Student: The target is a polyketide cyclase from Actinomycetota, possibly a single domain of it: MARYVGKVTSRKSIEEVFAYMADFSNVSEWDPSAVEARSLDDPGGPSHGSRFAVTSEFLGRQVPLTYEITEIDPPRRVLLRAESDAVISVDEMTLRTLPEVGTELTYDADLRLKGARRLLDPLFGIAFRRLCERARERMGEVLG

The starting binder is an antibody Fv: VH: QVQLVQSGAEVKKPGASVKVSCKASGYTLIAPKFHWVRQAPGQGLEWIGKINPIVGKTHFNQKFEDRATLTVDRSTSTVYMELSSLRSEDTAVYYCAKNGGNNPLYWGQGTTVTVSS VL: DIQMTQSPSSLSASVGDRVTITCRTSGNIYDGLAWYQQKPGKAPKLLIYNADKLLDAVPSRFSGSGSGTDYTLTISSLQPEDFATYYCQHESSRSSTFGGGTKVEIK

Backbone model:
């Protein structure tokens, strides 16, 4: 199991940051490993049960996952979960207002390998945390 | 109810630029992406580009990448498309459109741009 | 970028006919296909998204099907208001592409 927790500050409002991050079709804009992302549920926007098809590039391979919003409390929190035969991925965005500054986003990413692949955790964990740190840096640039 | 109201018709000479506005009324720009799509007389729909109004990120059809600019003014809920170095083949109706999710759902009324000598 | 090939480019039909329009893509788009209707002088109108999902206000005579690289719009019994041009469309993270259109004309 690998976990990353990082924080981003934005001058945007909590509503703007939440709307941007909860729409996981935007992940290709802030996660450098995400090659493609698409909403599977039109037209109502992100809500409980909303799904997103995301293709990430990892170690030269494209890895497709379907994320689903399993918990959402606008504008403060959204949790997305994807599961395949190989992995369980959970991403949580938690937001709070910083008075006179903007918004603080906490990005909490959890990735678990299934079965015998768990023996690769140390190497996989290093690579995973590096990817998440690059994503956090890009989030800071995109959200401003 | 989302409404997109575009600026009025334009007549331009070759080599000039045009800037078309698209004002979203009744809503803030906290919505999904906006697109610009054009349609020459008797022709099909041609995608120009898109912008995420929250973060200003843009993507363009390669055909327009060197000539098109998309911007947003969040204080007025207005998206702009500017096309430079106009040619007669740029004569078209230009639409703005807003995604409802992953696809353009709400469309402006269109802006006719005529490029002639 | 994904290329979209739509056929036929036009067809003539009568009220009550079953109409089928196809859209082929240069690569797998994983059901990420939309269908639009456009009448002369009007903006396009979204009918179907994600290959087979109808918007609420769209009549049930419209249906979408297909997967992978081959997609179909079907009008089960053509009505007078259905004479229009139809476009398929796919949106990716970096782009959007429309098919060439299919003009459905009254016979």
């Amino acid at each position: 199991m690998a976990r990353y927790v990082g924080k981003v500050t934005s001058r945007k409002s909590i509503e703007e940051v939440f709307a941007y991050m909860a729409d996981f079709s935007n992940v290709s804009e802030w996660d450098p490993s995400a090659v493609e992302a698409r909403s599977l549920d039109d037209p109502g926007g992100p809500s409980h049960g909303s799904r997103f098809a995301v293709t990430s590039e990892f170690l030269g391979r494209q890895v497709p996952l379907t994320y689903e919003i399993t918990e959402i409390d606008p504008p403060r929190r959204v949790l997305l979960r994807a599961e395949s035969d190989a992995v369980i991925s959970v991403d949580e965005m938690t937001l709070r207002t910083l008075p006179e500054v903007g918004t603080e986003l906490t990005y909490d990413a959890d990735l678990r390998l299934k079965g015998a692949r768990r023996l690769l955790d140390p190497l996989f964990g290093i690579a995973f945390r590096r990817l998440c740190e690059r994503a956090r840096e890009r989030m800071g640039e995109v959200l401003g | 109810q989302v409404q997109l109201v575009q600026s009025g018709a334009e007549v331009k000479k070759p080599g000039a630029s045009v800037k078309v506005s698209c004002k979203a009324s009744g809503y803030t720009l906290i919505a999904p992406k906006f697109h610009w799509v054009r349609q020459a007389p008797g022709q099909g729909l041609e995608w120009i580009g898109k912008i995420n109004p929250i973060v200003g990120k843009t993507h363009f059809n390669q055909k327009f990448e060197d000539r098109a600019t998309l911007t947003v003014d969040r204080s007025t809920s207005t998206v702009y498309m500017e096309l430079s170095s106009l040619r007669s083949e740029d004569t078209a109706v230009y639409y703005c459109a807003k995604n409802g999710g992953n696809n353009p759902l709400y469309w402006g009324q269109g802006t006719t741009v005529t490029v002639s000598s | 970028d994904i290329q979209m090939t739509q056929s036929p480019s036009s067809l003539s039909a009568s009220v009550g006919d079953r109409v089928t329009i196809t859209c082929r893509t240069s690569g797998n788009i994983y059901d990420g296909l939309a269908w639009y209707q456009q009448k002369p002088g009007k903006a396009p109108k979204l009918l179907i998204y994600n290959a087979d999902k109808l918007l609420d206000a769209v009549p049930s005579r419209f249906s979408g099907s297909g997967s992978g690289t081959d997609y179909t719009l079907t009008i089960s019994s053509l009505q007078p208001e259905d004479f229009a041009t139809y476009y398929c469309q796919h949106e990716s993270s970096r782009s959007s592409t429309f098919g060439g259109g299919t003009k459905v004309e009254i016979k």

Where do they meet?

Tutor: The complexes are computer models, so every structure and binding outcome here is a prediction rather than a measurement. HC and LC mark the binder's heavy and light chains, each numbered sequentially. The HC covers a largely helical surface including target Glu16, Ala19, Tyr20, Asn26 and Val142. The LC lies along the target's strand from Val35 to Ser39 and the loop beyond. Each candidate is built on the best design so far, the incumbent, and compared with it.

Student: What does HC Ile30 to Thr do?

Tutor: It is predicted to be neutral. In CDR-H1, isoleucine rests against target Glu15, Glu16 and Ala19, while the smaller threonine only grazes Ala19. That packing appears dispensable, but with no gain, Ile30 stays.

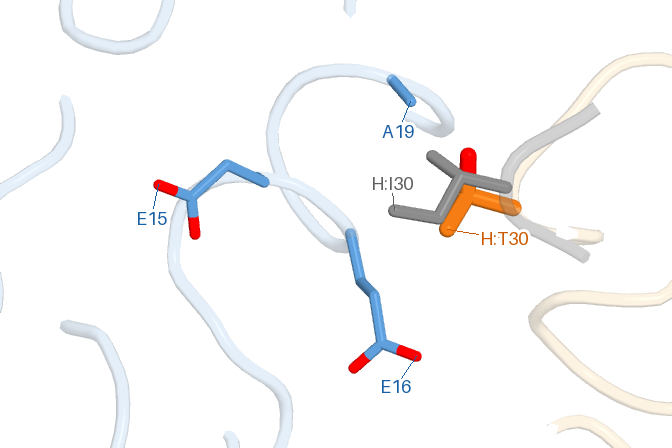
HC Ile30 to Thr, with the old side chain gray, the new one orange, and target Glu15, Glu16 and Ala19 blue. The close-ups each come from a single predicted structure, whose polar contacts are dashed; some don't hold up in repeat predictions, and the text doesn't count them.

Student: And LC Tyr49 to Phe?

Tutor: The candidate comes out level in the prediction. Either ring at this framework position leans on target Asp42, suggesting that the hydroxyl adds little. Tyr49 remains.

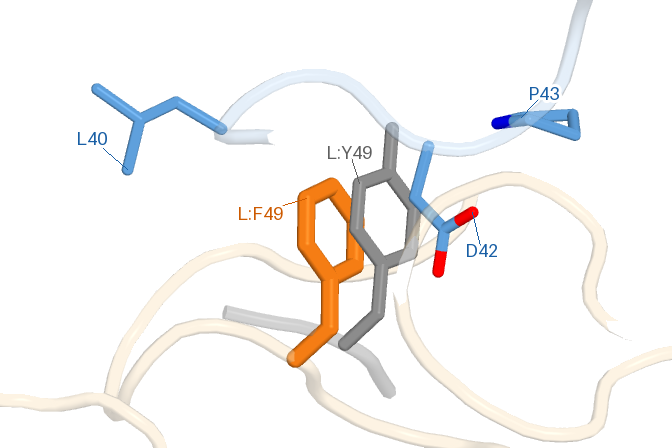
LC Tyr49 to Phe, with target Leu40, Asp42 and Pro43.

Student: How about HC Lys57 to Arg?

Tutor: No change in binding is expected. Both side chains reach from CDR-H2 to target Glu29, and both put a positive charge near target Arg138, so any repulsion probably persists. The incumbent stands.

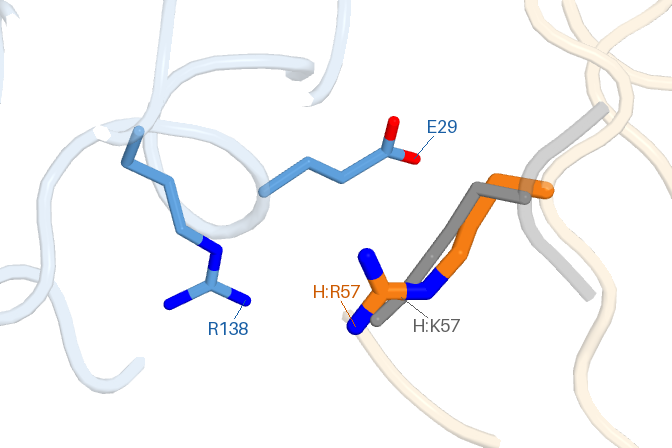
HC Lys57 to Arg, with target Glu29 and Arg138.

Student: What happens with LC Glu91 to Ser?

Tutor: This substitution is predicted to boost binding, and it is carried forward. The CDR-L3 glutamate has only marginal contact with target Glu36 and Arg38, and serine just brushes Arg38, so contacts hardly explain the gain. Removing a negative charge near Glu36 may relieve repulsion, or avoid the cost of drawing a poorly paired charge out of water.

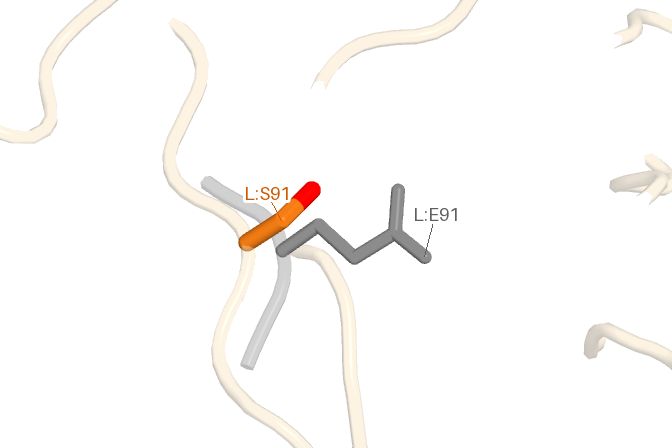
LC Glu91 to Ser, with no target residue near enough to show.

Student: And HC Ile54 to Glu?

Tutor: It is expected to hurt badly, so Ile54 stays. This CDR-H2 isoleucine nestles among target Lys12, Glu16, Ala19 and Tyr20, whereas glutamate only skims them. The likely cost is lost hydrophobic packing, compounded by a negative charge beside Glu16.

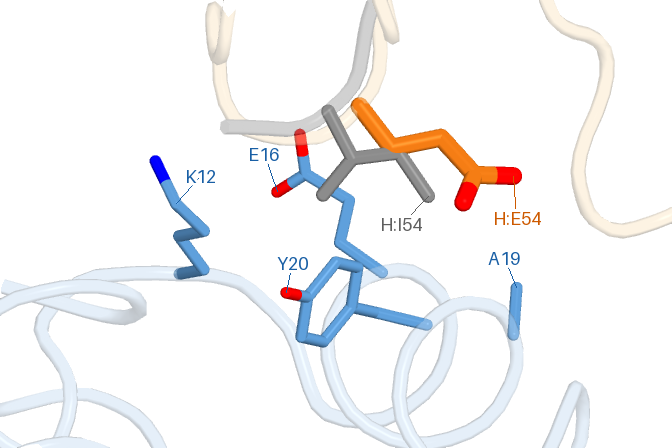
HC Ile54 to Glu, with target Lys12, Glu16, Ala19 and Tyr20.

Student: What about HC Tyr106 to Leu?

Tutor: Predicted binding is about the same. The CDR-H3 tyrosine makes glancing contact with target Pro43, and leucine has no lasting contact with the target. The position seems peripheral, and the incumbent is unchanged.

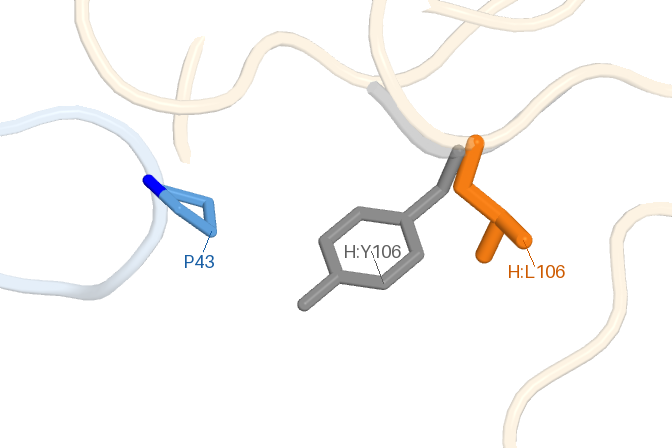
HC Tyr106 to Leu, with target Pro43.

Student: How does LC Ser91 to Thr fare?

Tutor: It ties in the prediction, so Ser91 remains. Threonine gives up serine's faint contact with target Arg38 at no apparent cost. This fits the idea that the earlier gain comes from removing glutamate, since either small, uncharged residue serves.

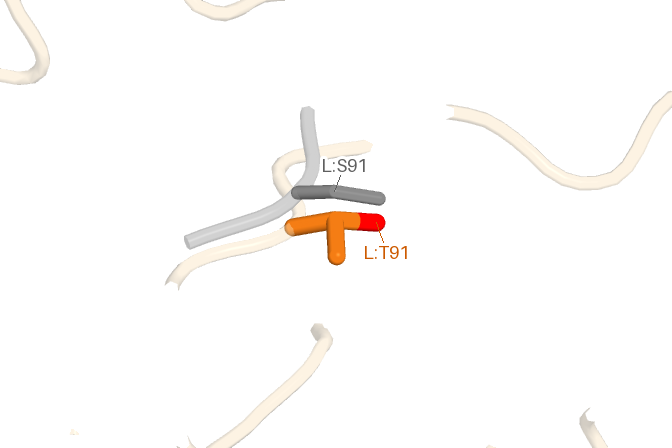
LC Ser91 to Thr, with no target residue close enough to appear.

Student: And HC Ile30 to Arg?

Tutor: This is expected neither to help nor to hurt. The incumbent's isoleucine sits against target Ala19, while the longer arginine reaches target Gly45 and Pro46 instead. The position seems tolerant of quite different chemistry, and Ile30 is kept.

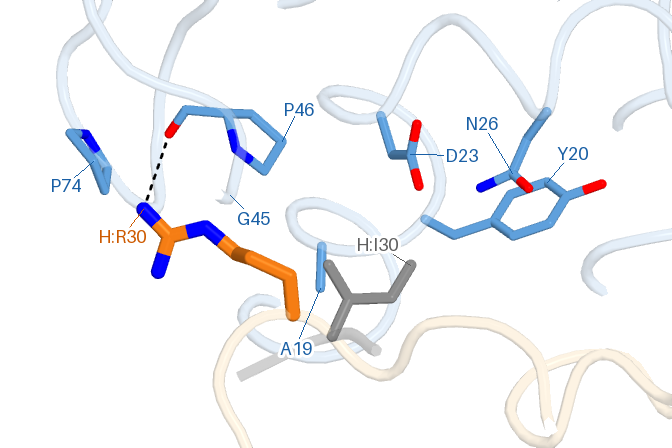
HC Ile30 to Arg, with nearby target residues including Ala19, Gly45 and Pro46.

Student: What does LC Ser92 to Thr do?

Tutor: The substitution is predicted to be neutral and is not adopted. Both residues at this CDR-L3 position scarcely reach target Glu36. Neighboring LC Ser93 stops packing against Glu36, but its hydrogen bonds survive.

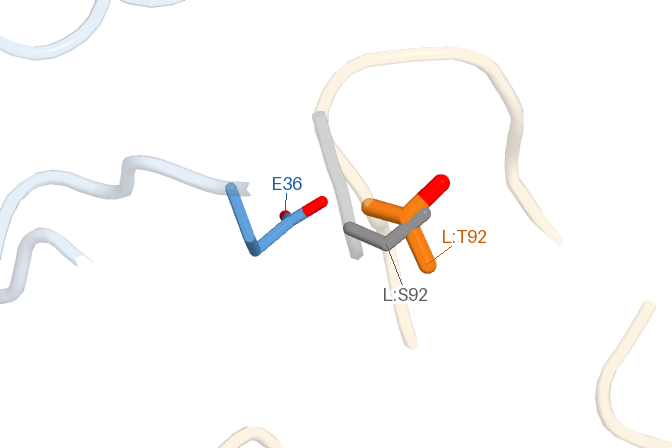
LC Ser92 to Thr, with target Glu36.

Student: And LC Ser92 to His?

Tutor: That candidate comes out behind in the prediction. Histidine presses against target Glu36 and hydrogen-bonds to it, and LC Asn50 gains a bond to the backbone of target Ser39. However, LC Ser93 loses its bond to the backbone of target Ala37. The bulky ring may shift its neighbor, costing more than the new contacts repay. Ser92 stays.

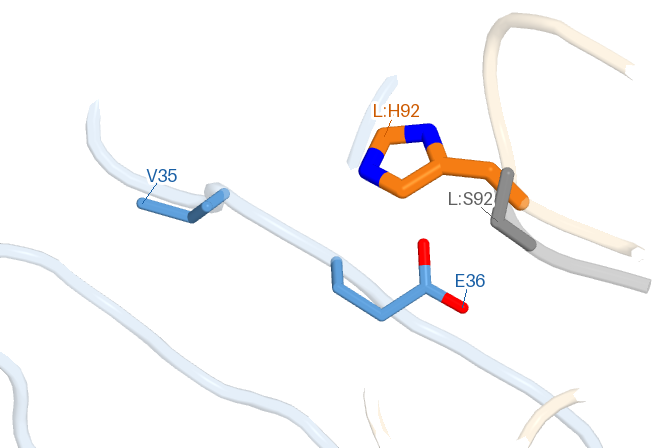
LC Ser92 to His, with target Val35 and Glu36.

Student: What about LC Ser93 to Leu?

Tutor: It is predicted to diminish binding sharply. Serine's hydroxyl hydrogen-bonds to target Ser28, Glu36 and the Ala37 backbone. Leucine lies against Ser28 and keeps only the bond from its own backbone to Glu36, while HC Lys57 loses its packing with target Glu29. The missing hydroxyl is the probable cause, and the incumbent holds.

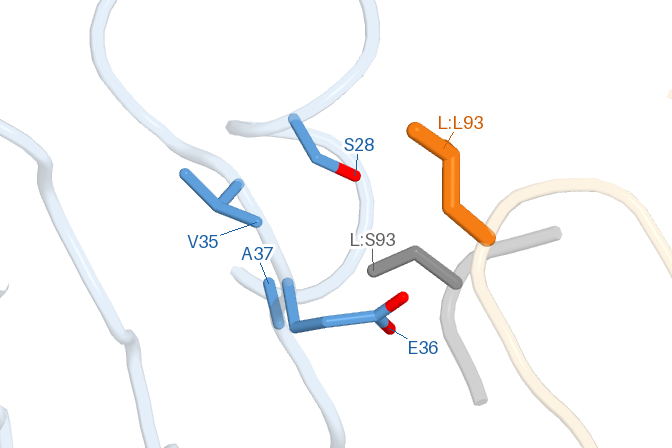
LC Ser93 to Leu, with target Ser28, Val35, Glu36 and Ala37.

Student: How does HC Val55 to Met fare?

Tutor: It falls far behind in the prediction, so Val55 remains. In CDR-H2, valine fits against target Tyr20 and Val142, whereas methionine meets target Lys12, Tyr20 and Leu143. Meanwhile, HC Asn52 loses its hydrogen bond to target Asn26, HC Ile54 its packing with Tyr20, and HC Lys57 its packing with target Glu29. The longer side chain seems to unseat the loop despite being hydrophobic.

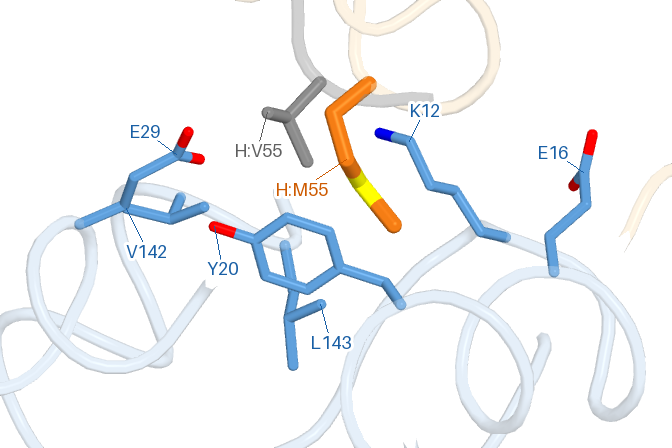
HC Val55 to Met, with target residues including Lys12, Tyr20, Val142 and Leu143.

Student: And LC Ser93 to Ile?

Tutor: This is predicted to be strongly deleterious. Isoleucine contacts target Ser28, Val35 and Glu36 but makes none of serine's hydrogen bonds, and LC Asn50 loses its bond to the backbone of target Leu40. As with leucine, nonpolar bulk apparently cannot replace a small polar group here. Ser93 is retained.

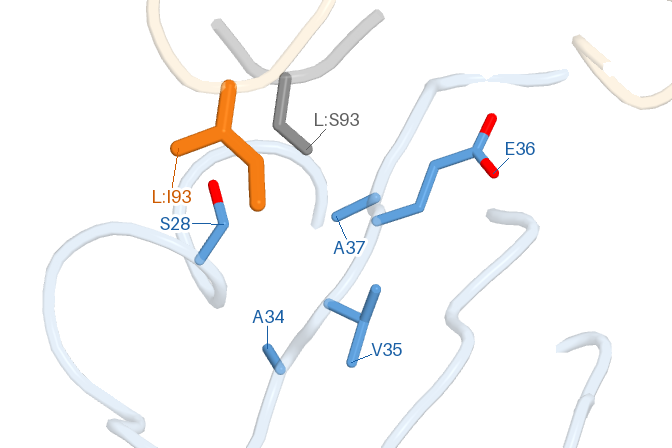
LC Ser93 to Ile, with target Ser28 and Ala34 through Ala37.

Student: What happens with LC Gly32 to Asn?

Tutor: It is expected to help, and this candidate becomes the incumbent. The CDR-L1 glycine hardly meets target Arg38, while asparagine supplies a side chain that rests against it. HC Asn102 loses its packing with target Ser39 and its hydrogen bond to that residue's backbone, and LC Tyr49 loses a bond to the backbone of target Asp42. Filling the space beside Arg38 plausibly outweighs these losses.

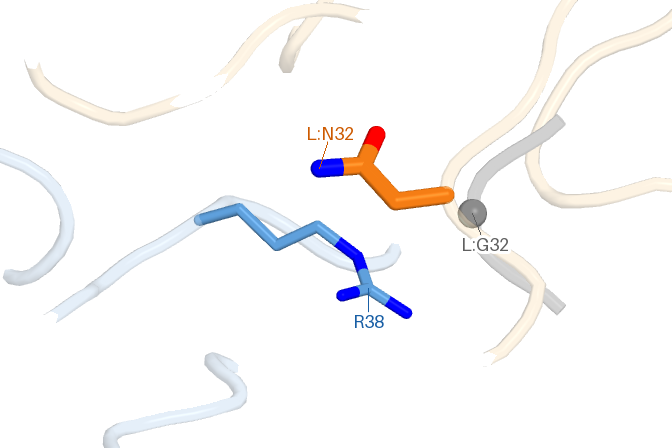
LC Gly32 to Asn, with target Arg38.

Student: Which design is best overall?

Tutor: The one carrying LC Glu91 to Ser and LC Gly32 to Asn, which comes out far ahead of the start in the prediction: VH: QVQLVQSGAEVKKPGASVKVSCKASGYTLIAPKFHWVRQAPGQGLEWIGKINPIVGKTHFNQKFEDRATLTVDRSTSTVYMELSSLRSEDTAVYYCAKNGGNNPLYWGQGTTVTVSS VL: DIQMTQSPSSLSASVGDRVTITCRTSGNIYDNLAWYQQKPGKAPKLLIYNADKLLDAVPSRFSGSGSGTDYTLTISSLQPEDFATYYCQHSSSRSSTFGGGTKVEIK

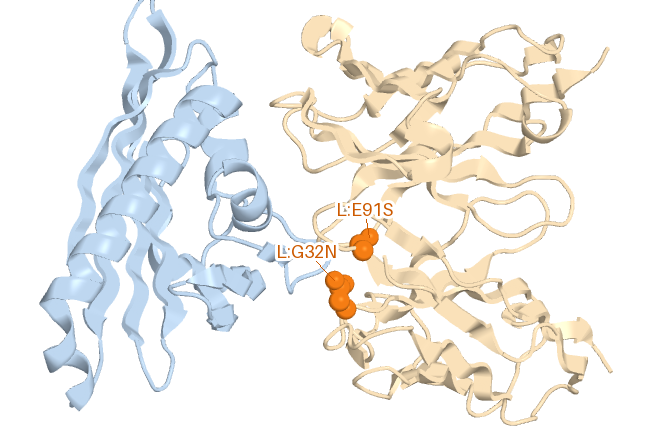
The final complex, with the target pale blue, the binder pale orange, and the substituted LC Asn32 and LC Ser91 side chains as orange spheres.

Student: So what does this target want from a binder?

Tutor: The predictions favor compact hydrophobic side chains around target Tyr20, supplied by HC Ile54 and HC Val55, and a small hydrogen-bonding residue, LC Ser93, against target Ser28, Glu36 and Ala37. They also favor LC Asn32 beside target Arg38 and a small, uncharged residue at LC position 91. The confidently modeled final interface includes hydrogen bonds from HC Lys33 and HC Asn52 to target Asn26, and a salt bridge from HC Arg74 to target Glu16, though no substitution tests these directly.

HC positions 30, 57 and 106 and LC position 49 tolerate the replacements tried, without gain. The predictions argue against negative charge at HC 54 or LC 91, extra length at HC 55, a bulky ring at LC 92, and hydrophobic bulk at LC 93, even where the newcomer makes fresh contacts of its own.